# Shaping a minibinder for 7,8-dihydroneopterin aldolase

A proline in a surface loop offers its nonpolar ring beside a tyrosine and a short helix crowded with glutamates. Together they form the site examined here on 7,8-dihydroneopterin aldolase from Balneolaceae, which faces a 64-residue helical minibinder. All structures and binding effects here are model predictions, and experiments might show something different.

Target sequence: METLTLKSIRLKGYHGYYEEEREQGNDFEVDIIFSADLRKAGETDQLEDTIDYQEVLAIIKKVMNGPSLNLIETLAKRIGDQLFEQFSAVSSLKVSVRKLQPPLDVETAYSEITMRWQR

Starting binder: NDPLEAGLNPRDRRKYRKLRRMRRRSKRRVQEYESGEKATTDRQYQFVIMLIRSYKRRMQKLLQ

A model of the two together, with the target as the first chain:
Amino acid sequence: METLTLKSIRLKGYHGYYEEEREQGNDFEVDIIFSADLRKAGETDQLEDTIDYQEVLAIIKKVMNGPSLNLIETLAKRIGDQLFEQFSAVSSLKVSVRKLQPPLDVETAYSEITMRWQR
Amino acid sequence: NDPLEAGLNPRDRRKYRKLRRMRRRSKRRVQEYESGEKATTDRQYQFVIMLIRSYKRRMQKLLQ
Repeated sequence: METLTLKSIRLKGYHGYYEEEREQGNDFEVDIIFSADLRKAGETDQLEDTIDYQEVLAIIKKVMNGPSLNLIETLAKRIGDQLFEQFSAVSSLKVSVRKLQPPLDVETAYSEITMRWQR
Repeated sequence: NDPLEAGLNPRDRRKYRKLRRMRRRSKRRVQEYESGEKATTDRQYQFVIMLIRSYKRRMQKLLQ
């Protein structure tokens, strides 16, 4: 099983628990790690034999540009559920969502949730 | 007019101006809460206070 990673996908989203937070928006990063048999794609050099990044980004954008959600756990779960449903050949999936520069009383680079899917 | 931004390179100046704008917006929201113009809870109010502090800290870091 090979791993295919989309790392540090940067998006602005209007997600957060607090009203002002949802109105101003936050910067997010998303990491996606697929575990799948990708050896055939390495042999054929054909897009249909791999995981199409444009389809992955479309799902991520649909969630992140969608209606406001409160928690990064919810963002990660929705992204992962949809990715795992769409890419049935994937044996496992790891999704990380980071909220950058959370407004805490101590300097904090981000808060992060990581969730996993397994067949 | 903010003389502190004069020494920043163009990229950092753009970041500084964005942070200043967001901090000003948050300060206006606090004024609305304190005047009663907008209803709030203790948690929402304290969050916006924390947001103002976060923007100030990030602006100061750019000036270093």

That proline is the target's Pro103. Helix 3 of the binder lies across it and the target's Tyr18, while helix 2 faces the target's Glu20, Glu23 and Gln24. Each round makes one or more substitutions in the parent, the best design so far, and is judged against it.

## Round 1: Ser26Thr

Ser26, in binder helix 2, hydrogen-bonds to the target's Gln24. With threonine in its place, predicted affinity holds steady, and the parent stays. Thr26 makes the same bond, so its extra methyl group seems to fit without adding anything.

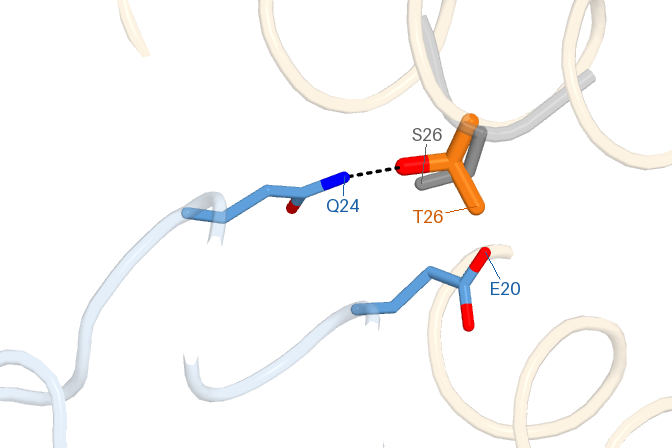
Ser26Thr beside target Glu20 and Gln24, with the old side chain in gray, the new one in orange and target residues in blue. Each close-up shows one of several predicted models, with close polar atoms joined by dashes; the discussion ignores those that don't recur across predictions.

## Round 2: Arg57Gln

Arg57, in binder helix 3, hydrogen-bonds to the backbone of the target's Leu104. The prediction for Arg57Gln suggests no real change in affinity, and it is not kept. Gln57 finds no lasting partner, but the binder's Arg58 gains a hydrogen bond to target Gln101, which may compensate.

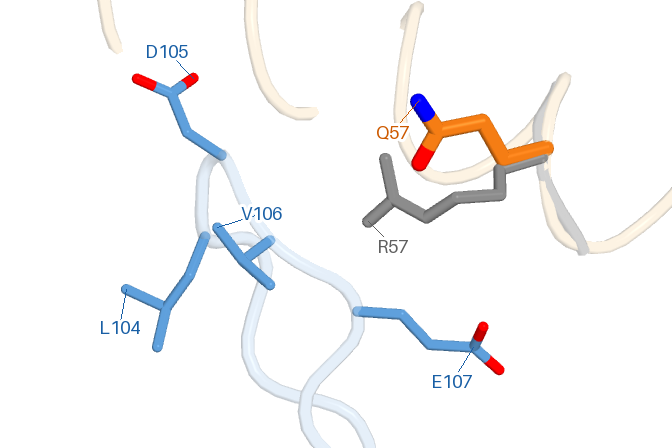
Arg57Gln with target Leu104, Asp105, Val106 and Glu107.

## Round 3: Arg29Glu

Arg29, in binder helix 2, rests against target Glu20 and forms salt bridges with it and Glu23. The Arg29Glu variant is predicted to bind worse and is dropped. No reliable bound arrangement emerges, but reversing the charge probably turns attraction to these glutamates into repulsion.

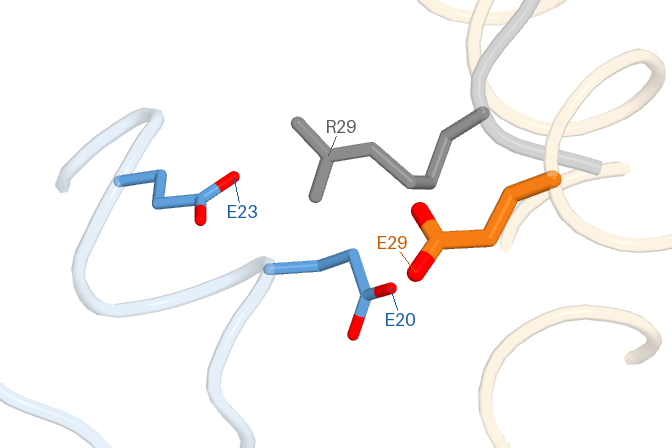
Arg29Glu with target Glu20 and Glu23.

## Round 4: Met22Ala

Met22, in binder helix 2, lies against the target's Gln24. Trimming it to alanine leaves computed affinity about level, and the parent stays. Ala22 only grazes Gln24, suggesting that the methionine's packing is worth little.

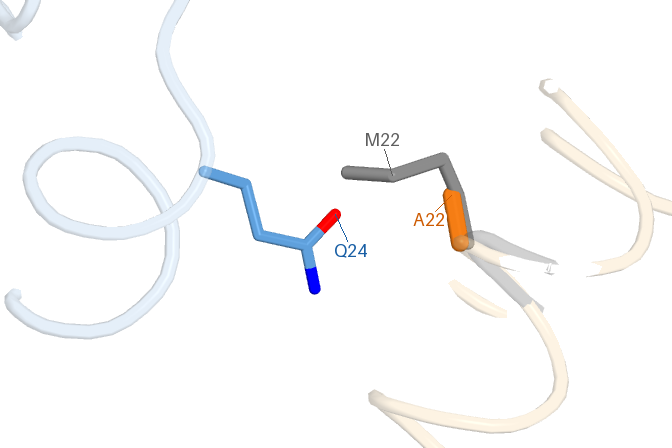
Met22Ala beside target Gln24.

## Round 5: Leu51Tyr and Arg53Phe

In binder helix 3, Leu51 sits against target Glu20 and Pro103, while Arg53 just brushes Asp105. Making them tyrosine and phenylalanine brings a predicted loss of affinity, so neither is kept. The variant cannot be placed with confidence. Tyrosine may be too bulky for the leucine's space, though either substitution could be responsible.

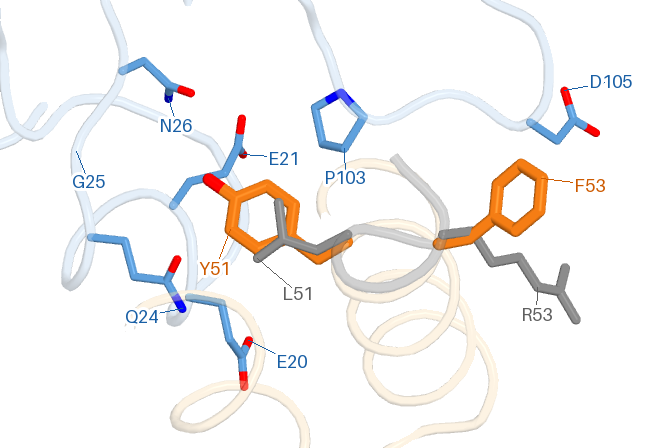
Leu51Tyr and Arg53Phe among target residues including Glu20, Pro103 and Asp105.

## Round 6: Met22Asn and Ser26Glu

The binder's Met22 and Ser26 both meet target Gln24, by packing and hydrogen bonding respectively. With asparagine at 22 and glutamate at 26, modelled binding is worse, and the pair is discarded. The bound geometry is uncertain, but a new negative charge near target Glu20 is a plausible cause.

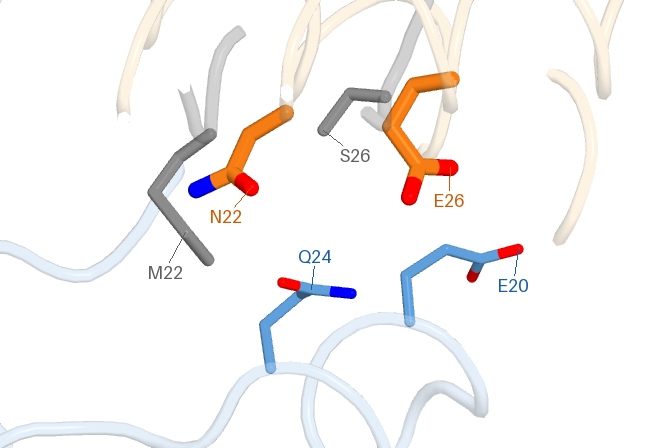
Met22Asn and Ser26Glu with target Glu20 and Gln24.

## Round 7: Arg25Val and Phe47Leu

Arg25, in binder helix 2, forms salt bridges with target Glu20 and Glu23 and touches Gln24. Phe47, in helix 3, nestles against target Tyr18, Glu21 and Pro103. When they become valine and leucine, predicted affinity falls, and the parent stays. No dependable complex results. Losing the charge, the aromatic ring or both could explain this.

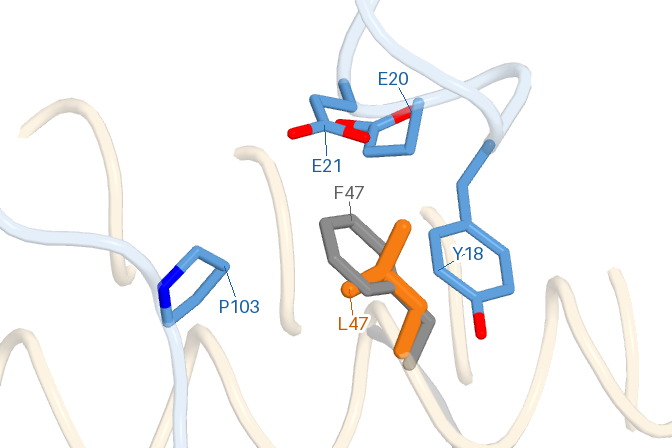
Phe47Leu, laid onto the parent's pose, with target Tyr18, Glu20, Glu21 and Pro103.

## Round 8: Phe47Trp and Tyr55Gln

The binder's Phe47, against target Tyr18, Glu21 and Pro103, becomes tryptophan. Tyr55 in helix 3, which touches and hydrogen-bonds to target Gln24, becomes glutamine. Computed affinity looks about the same, and neither is kept.

Trp47 retains the old contacts and adds target Glu20, Gln55 hardly reaches Gln24, and the binder's Met50 leaves target Leu104. A larger ring seems acceptable at 47, although a gain and a loss could be cancelling.

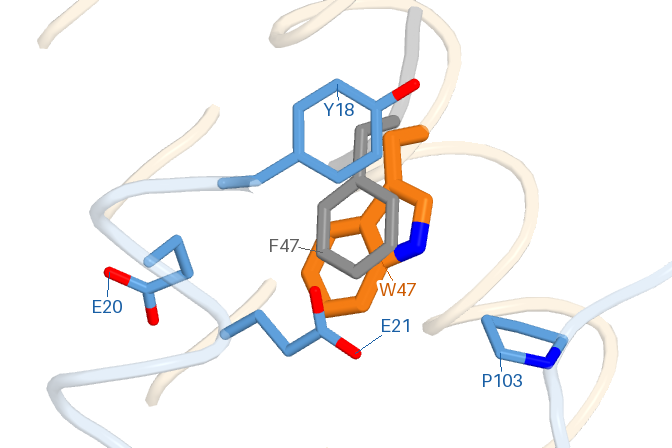
Phe47Trp with target Tyr18, Glu20, Glu21 and Pro103.

## Round 9: Gln44Arg and Phe47Asp

Gln44, in binder helix 3, hydrogen-bonds to the backbone of target Glu19 and, like Phe47, leans on Tyr18. The variant with arginine at 44 and aspartate at 47 is predicted to bind worse and is dropped. Its placement is unresolved. A small, charged aspartate is probably a poor replacement for a ring between Tyr18 and Pro103, but the arginine may also contribute.

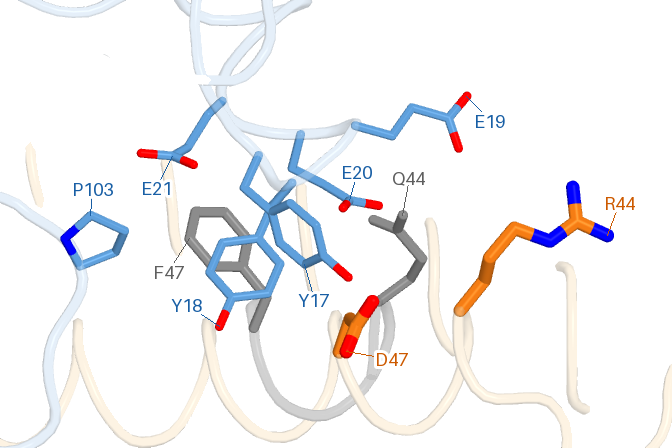
Gln44Arg and Phe47Asp with target residues including Tyr18, Glu19, Glu21 and Pro103.

## Round 10: Phe47Ile and Arg57Lys

Isoleucine replaces the binder's Phe47 beside target Tyr18 and Pro103, and lysine replaces Arg57, which bonds to the target's Leu104 backbone. Predicted affinity falls, and the parent stays. There is no trustworthy structure to inspect. Since position 57 tolerates glutamine, suspicion leans toward isoleucine, whose branched shape cannot mimic a flat ring.

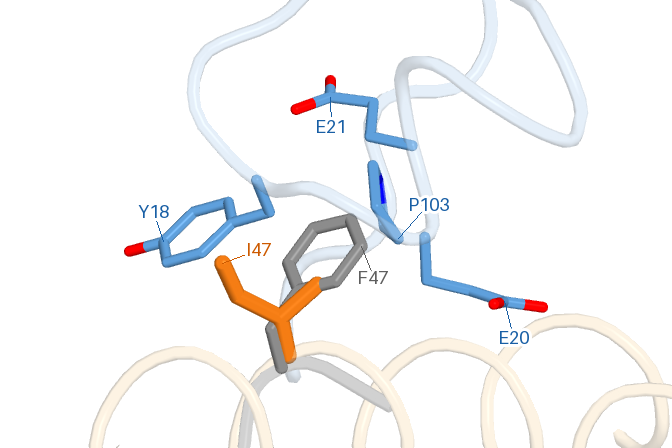
Phe47Ile, laid onto the parent's pose, with target Tyr18, Glu20, Glu21 and Pro103.

## Round 11: Arg25Lys and Arg58His

The binder's Arg25 pairs with target Glu20 and Glu23, while Arg58 in helix 3 lies against target Gln101. Changing them to lysine and histidine gives a computed loss of affinity, and the pair is set aside. The binder has no well-defined position. Lysine keeps its charge whereas histidine is shorter and mostly neutral, but this round cannot separate their effects.

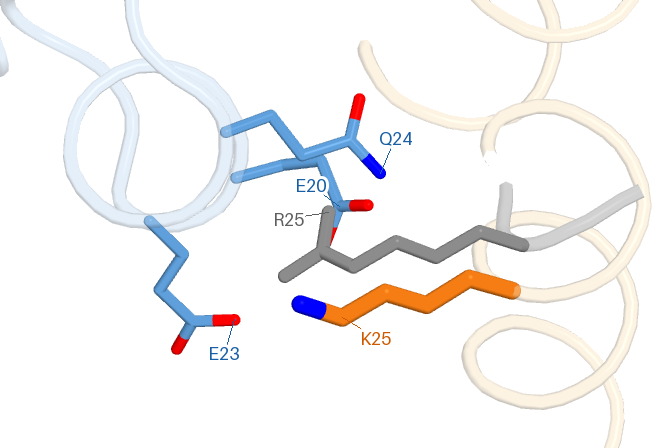
Arg25Lys with target Glu20, Glu23 and Gln24.

## Round 12: Ser54His

Ser54, in binder helix 3, touches the target's Pro103. The Ser54His variant is predicted to bind better and becomes the parent. His54 also sits on Pro103, and the binder's Arg25 gains packing against target Glu23. Aromatic rings often stack well on proline, so histidine probably covers it better than serine can.

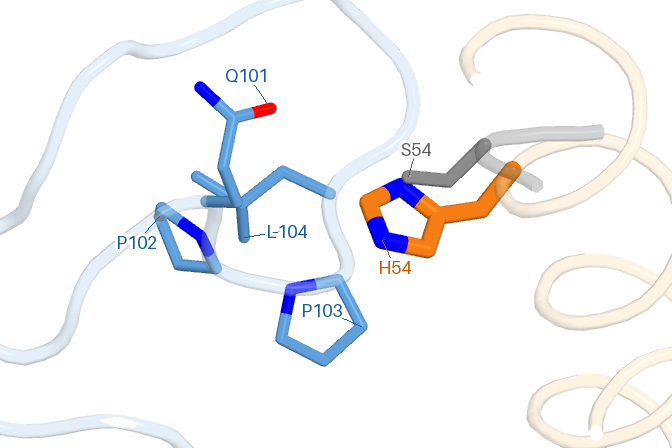
Ser54His with target Gln101, Pro102, Pro103 and Leu104.

## Round 13: Met22Lys and Gln44Glu

The binder's Met22 rests on target Gln24, and Gln44 contacts target Tyr18 and the Glu19 backbone. When they become lysine and glutamate, predicted affinity rises sharply, and both are carried forward.

Lys22 only skims target Gln24 and Gly25. Glu44 lies against Tyr18 and Glu19 and hydrogen-bonds to the backbones of Glu19 and Glu20, while the binder's Arg25 loses its packing on Glu23. A carboxylate suits the exposed backbone NH groups at the start of a helix, which may outweigh repulsion from Glu19. Lysine may also suit the generally acidic site, so neither gets sole credit.

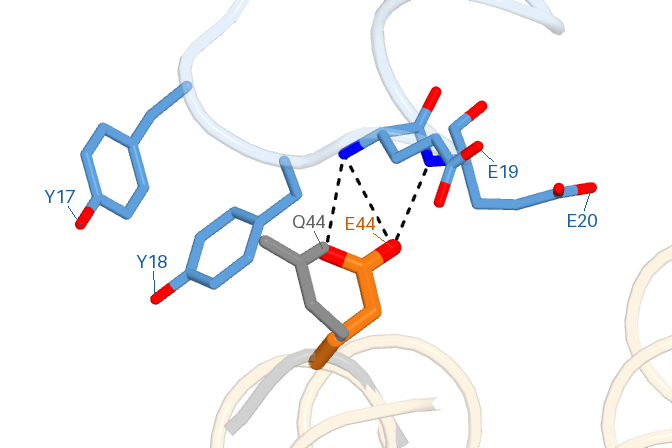
Gln44Glu with target Tyr17, Tyr18, Glu19 and Glu20.

## Round 14: Phe47Tyr

This substitution adds a hydroxyl to the binder ring that meets target Tyr18, Glu21 and Pro103. The prediction flags a large loss of affinity, and Phe47 stays.

Tyr47 touches the same residues. Elsewhere, the binder's Arg53 loses a salt bridge that the parent makes with target Asp105, and Lys61 loses packing on target Glu107. These changes do not clearly explain so large a drop. Because tryptophan seems tolerated, an awkwardly placed hydroxyl is a likelier cause than bulk alone.

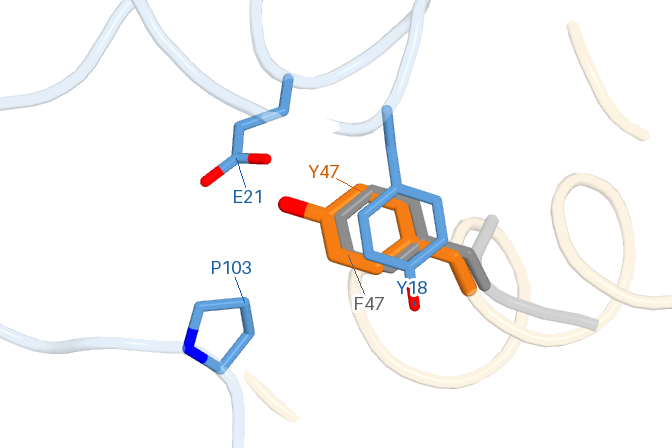
Phe47Tyr with target Tyr18, Glu21 and Pro103.

## Round 15: Arg25Lys

The binder's Arg25, which pairs with target Glu20 and Glu23 and touches Gln24, now changes alone. The lysine variant is predicted to bind about as well, and the parent stays. Lys25 preserves those contacts, while the binder's Lys22 comes near the like-charged target Lys12. Either positive side chain seems to serve, which points toward Arg58His in round 11, albeit in a different parent.

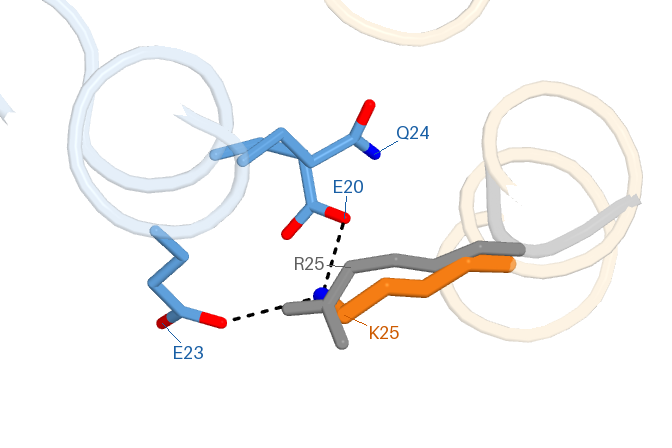
Arg25Lys beside target Glu20, Glu23 and Gln24.

## Round 16: Arg25Lys and Tyr55Leu

Lysine again replaces the binder's salt-bridging Arg25, and leucine replaces Tyr55, which touches and hydrogen-bonds to target Gln24. Predicted affinity rises, and this variant becomes the parent.

Lys25 keeps the salt bridges but leaves Gln24, which Leu55 scarcely reaches. The binder's Lys22 gains a backbone hydrogen bond with Gln24, though it nears target Lys12, and Arg58 gains a hydrogen bond to target Gln101. Since Arg25Lys alone changes little, Tyr55Leu appears to make the difference, at least alongside Lys25. The smaller side chain may let its neighbours settle better.

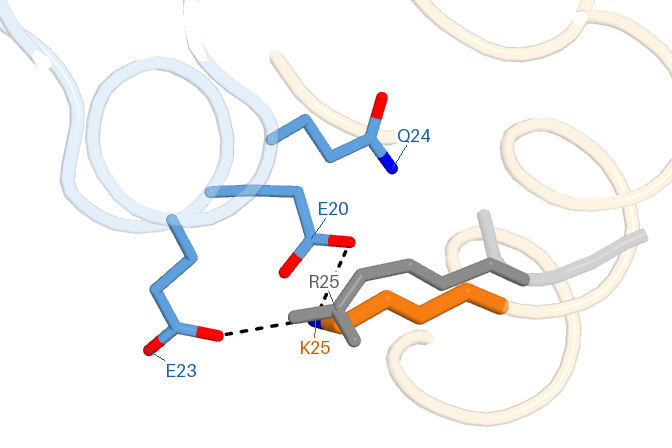
Arg25Lys facing target Glu20, Glu23 and Gln24.

## Round 17: Phe47Ala

Alanine removes the binder's Phe47 ring from among target Tyr18, Glu21 and Pro103. The computed loss of affinity is large, and the parent stays. Ala47 reaches only Tyr18. The binder's Lys38 loses its salt bridge to target Glu19, Arg43 its packing on Tyr18, and Met50 its packing on Pro103, although His54 picks up Gln101. The ring probably steadies the surrounding interface as well as filling space.

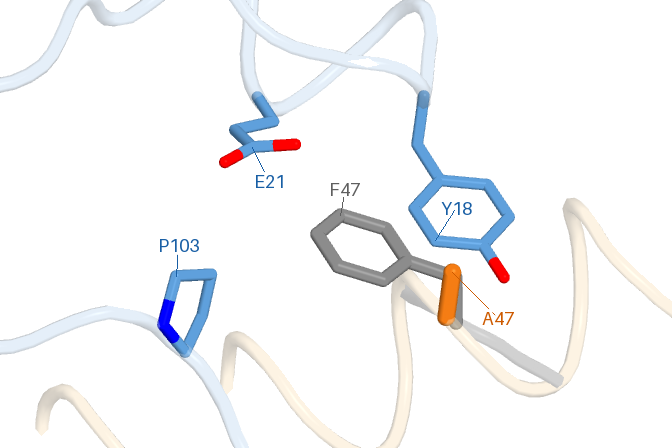
Phe47Ala with target Tyr18, Glu21 and Pro103.

## Round 18: Lys18Tyr and Lys38Glu

Lys18, in binder helix 2, has no persistent target contact, while Lys38, in a binder loop, forms a salt bridge with target Glu19. The variant with tyrosine at 18 and glutamate at 38 is predicted to bind worse and is dropped. The new tyrosine hydrogen-bonds to target Lys12, but Glu38 has no steady partner and the binder's Arg58 loses its bond to target Gln101. The lost contacts may outweigh the new one.

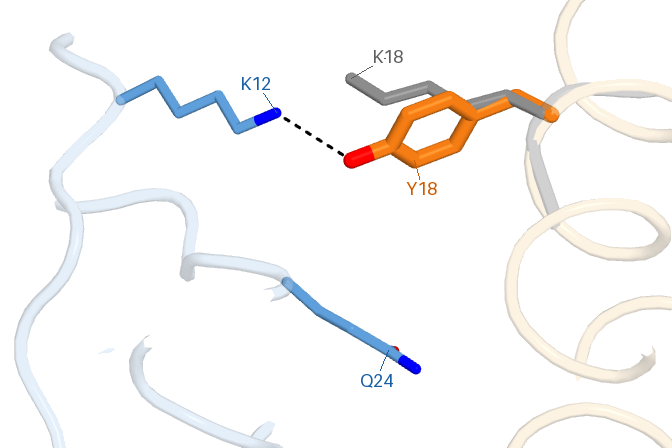
The binder's Lys18Tyr with target Lys12 and Gln24.

## The resulting design

The best design comes from round 16 and is predicted to bind far better than the start, with a confidently modelled interface. It carries Met22Lys, Arg25Lys, Gln44Glu, Ser54His and Tyr55Leu.

Final binder: NDPLEAGLNPRDRRKYRKLRRKRRKSKRRVQEYESGEKATTDREYQFVIMLIRHLKRRMQKLLQ

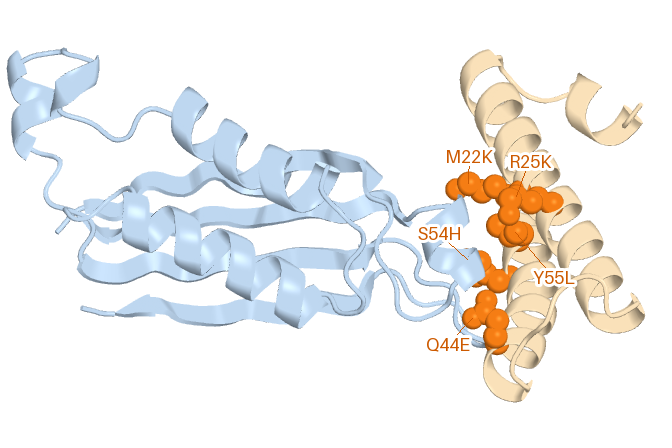
The final complex, with the target in pale blue, the binder in pale orange and side chains that differ from the start as orange spheres.

## What this target wants from a binder

The predictions favor phenylalanine at binder position 47, against target Tyr18, Glu21 and Pro103. Tryptophan may serve, but tyrosine and alanine are very costly, and variants carrying leucine, isoleucine or aspartate alongside another substitution also fare worse. Histidine is preferred to serine at 54, over Pro103, with Met50 and Leu51 supplying nonpolar packing nearby.

Facing the target's acidic helix, they favor positive side chains: lysine or arginine at binder position 25, arginine at 29 and probably lysine at 38. Acids are best avoided at 29, and probably at 26 and 38. The exception is glutamate at 44, which reaches the target's backbone and is favored together with lysine at 22.

Along the target's loop, the favored design keeps Arg53, Arg58 and Lys61 opposite Asp105, Gln101 and Glu107, while Arg57 appears replaceable. At binder position 55, leucine is preferred to tyrosine despite giving up a hydrogen bond, so a contact is best judged by its effect on the whole interface.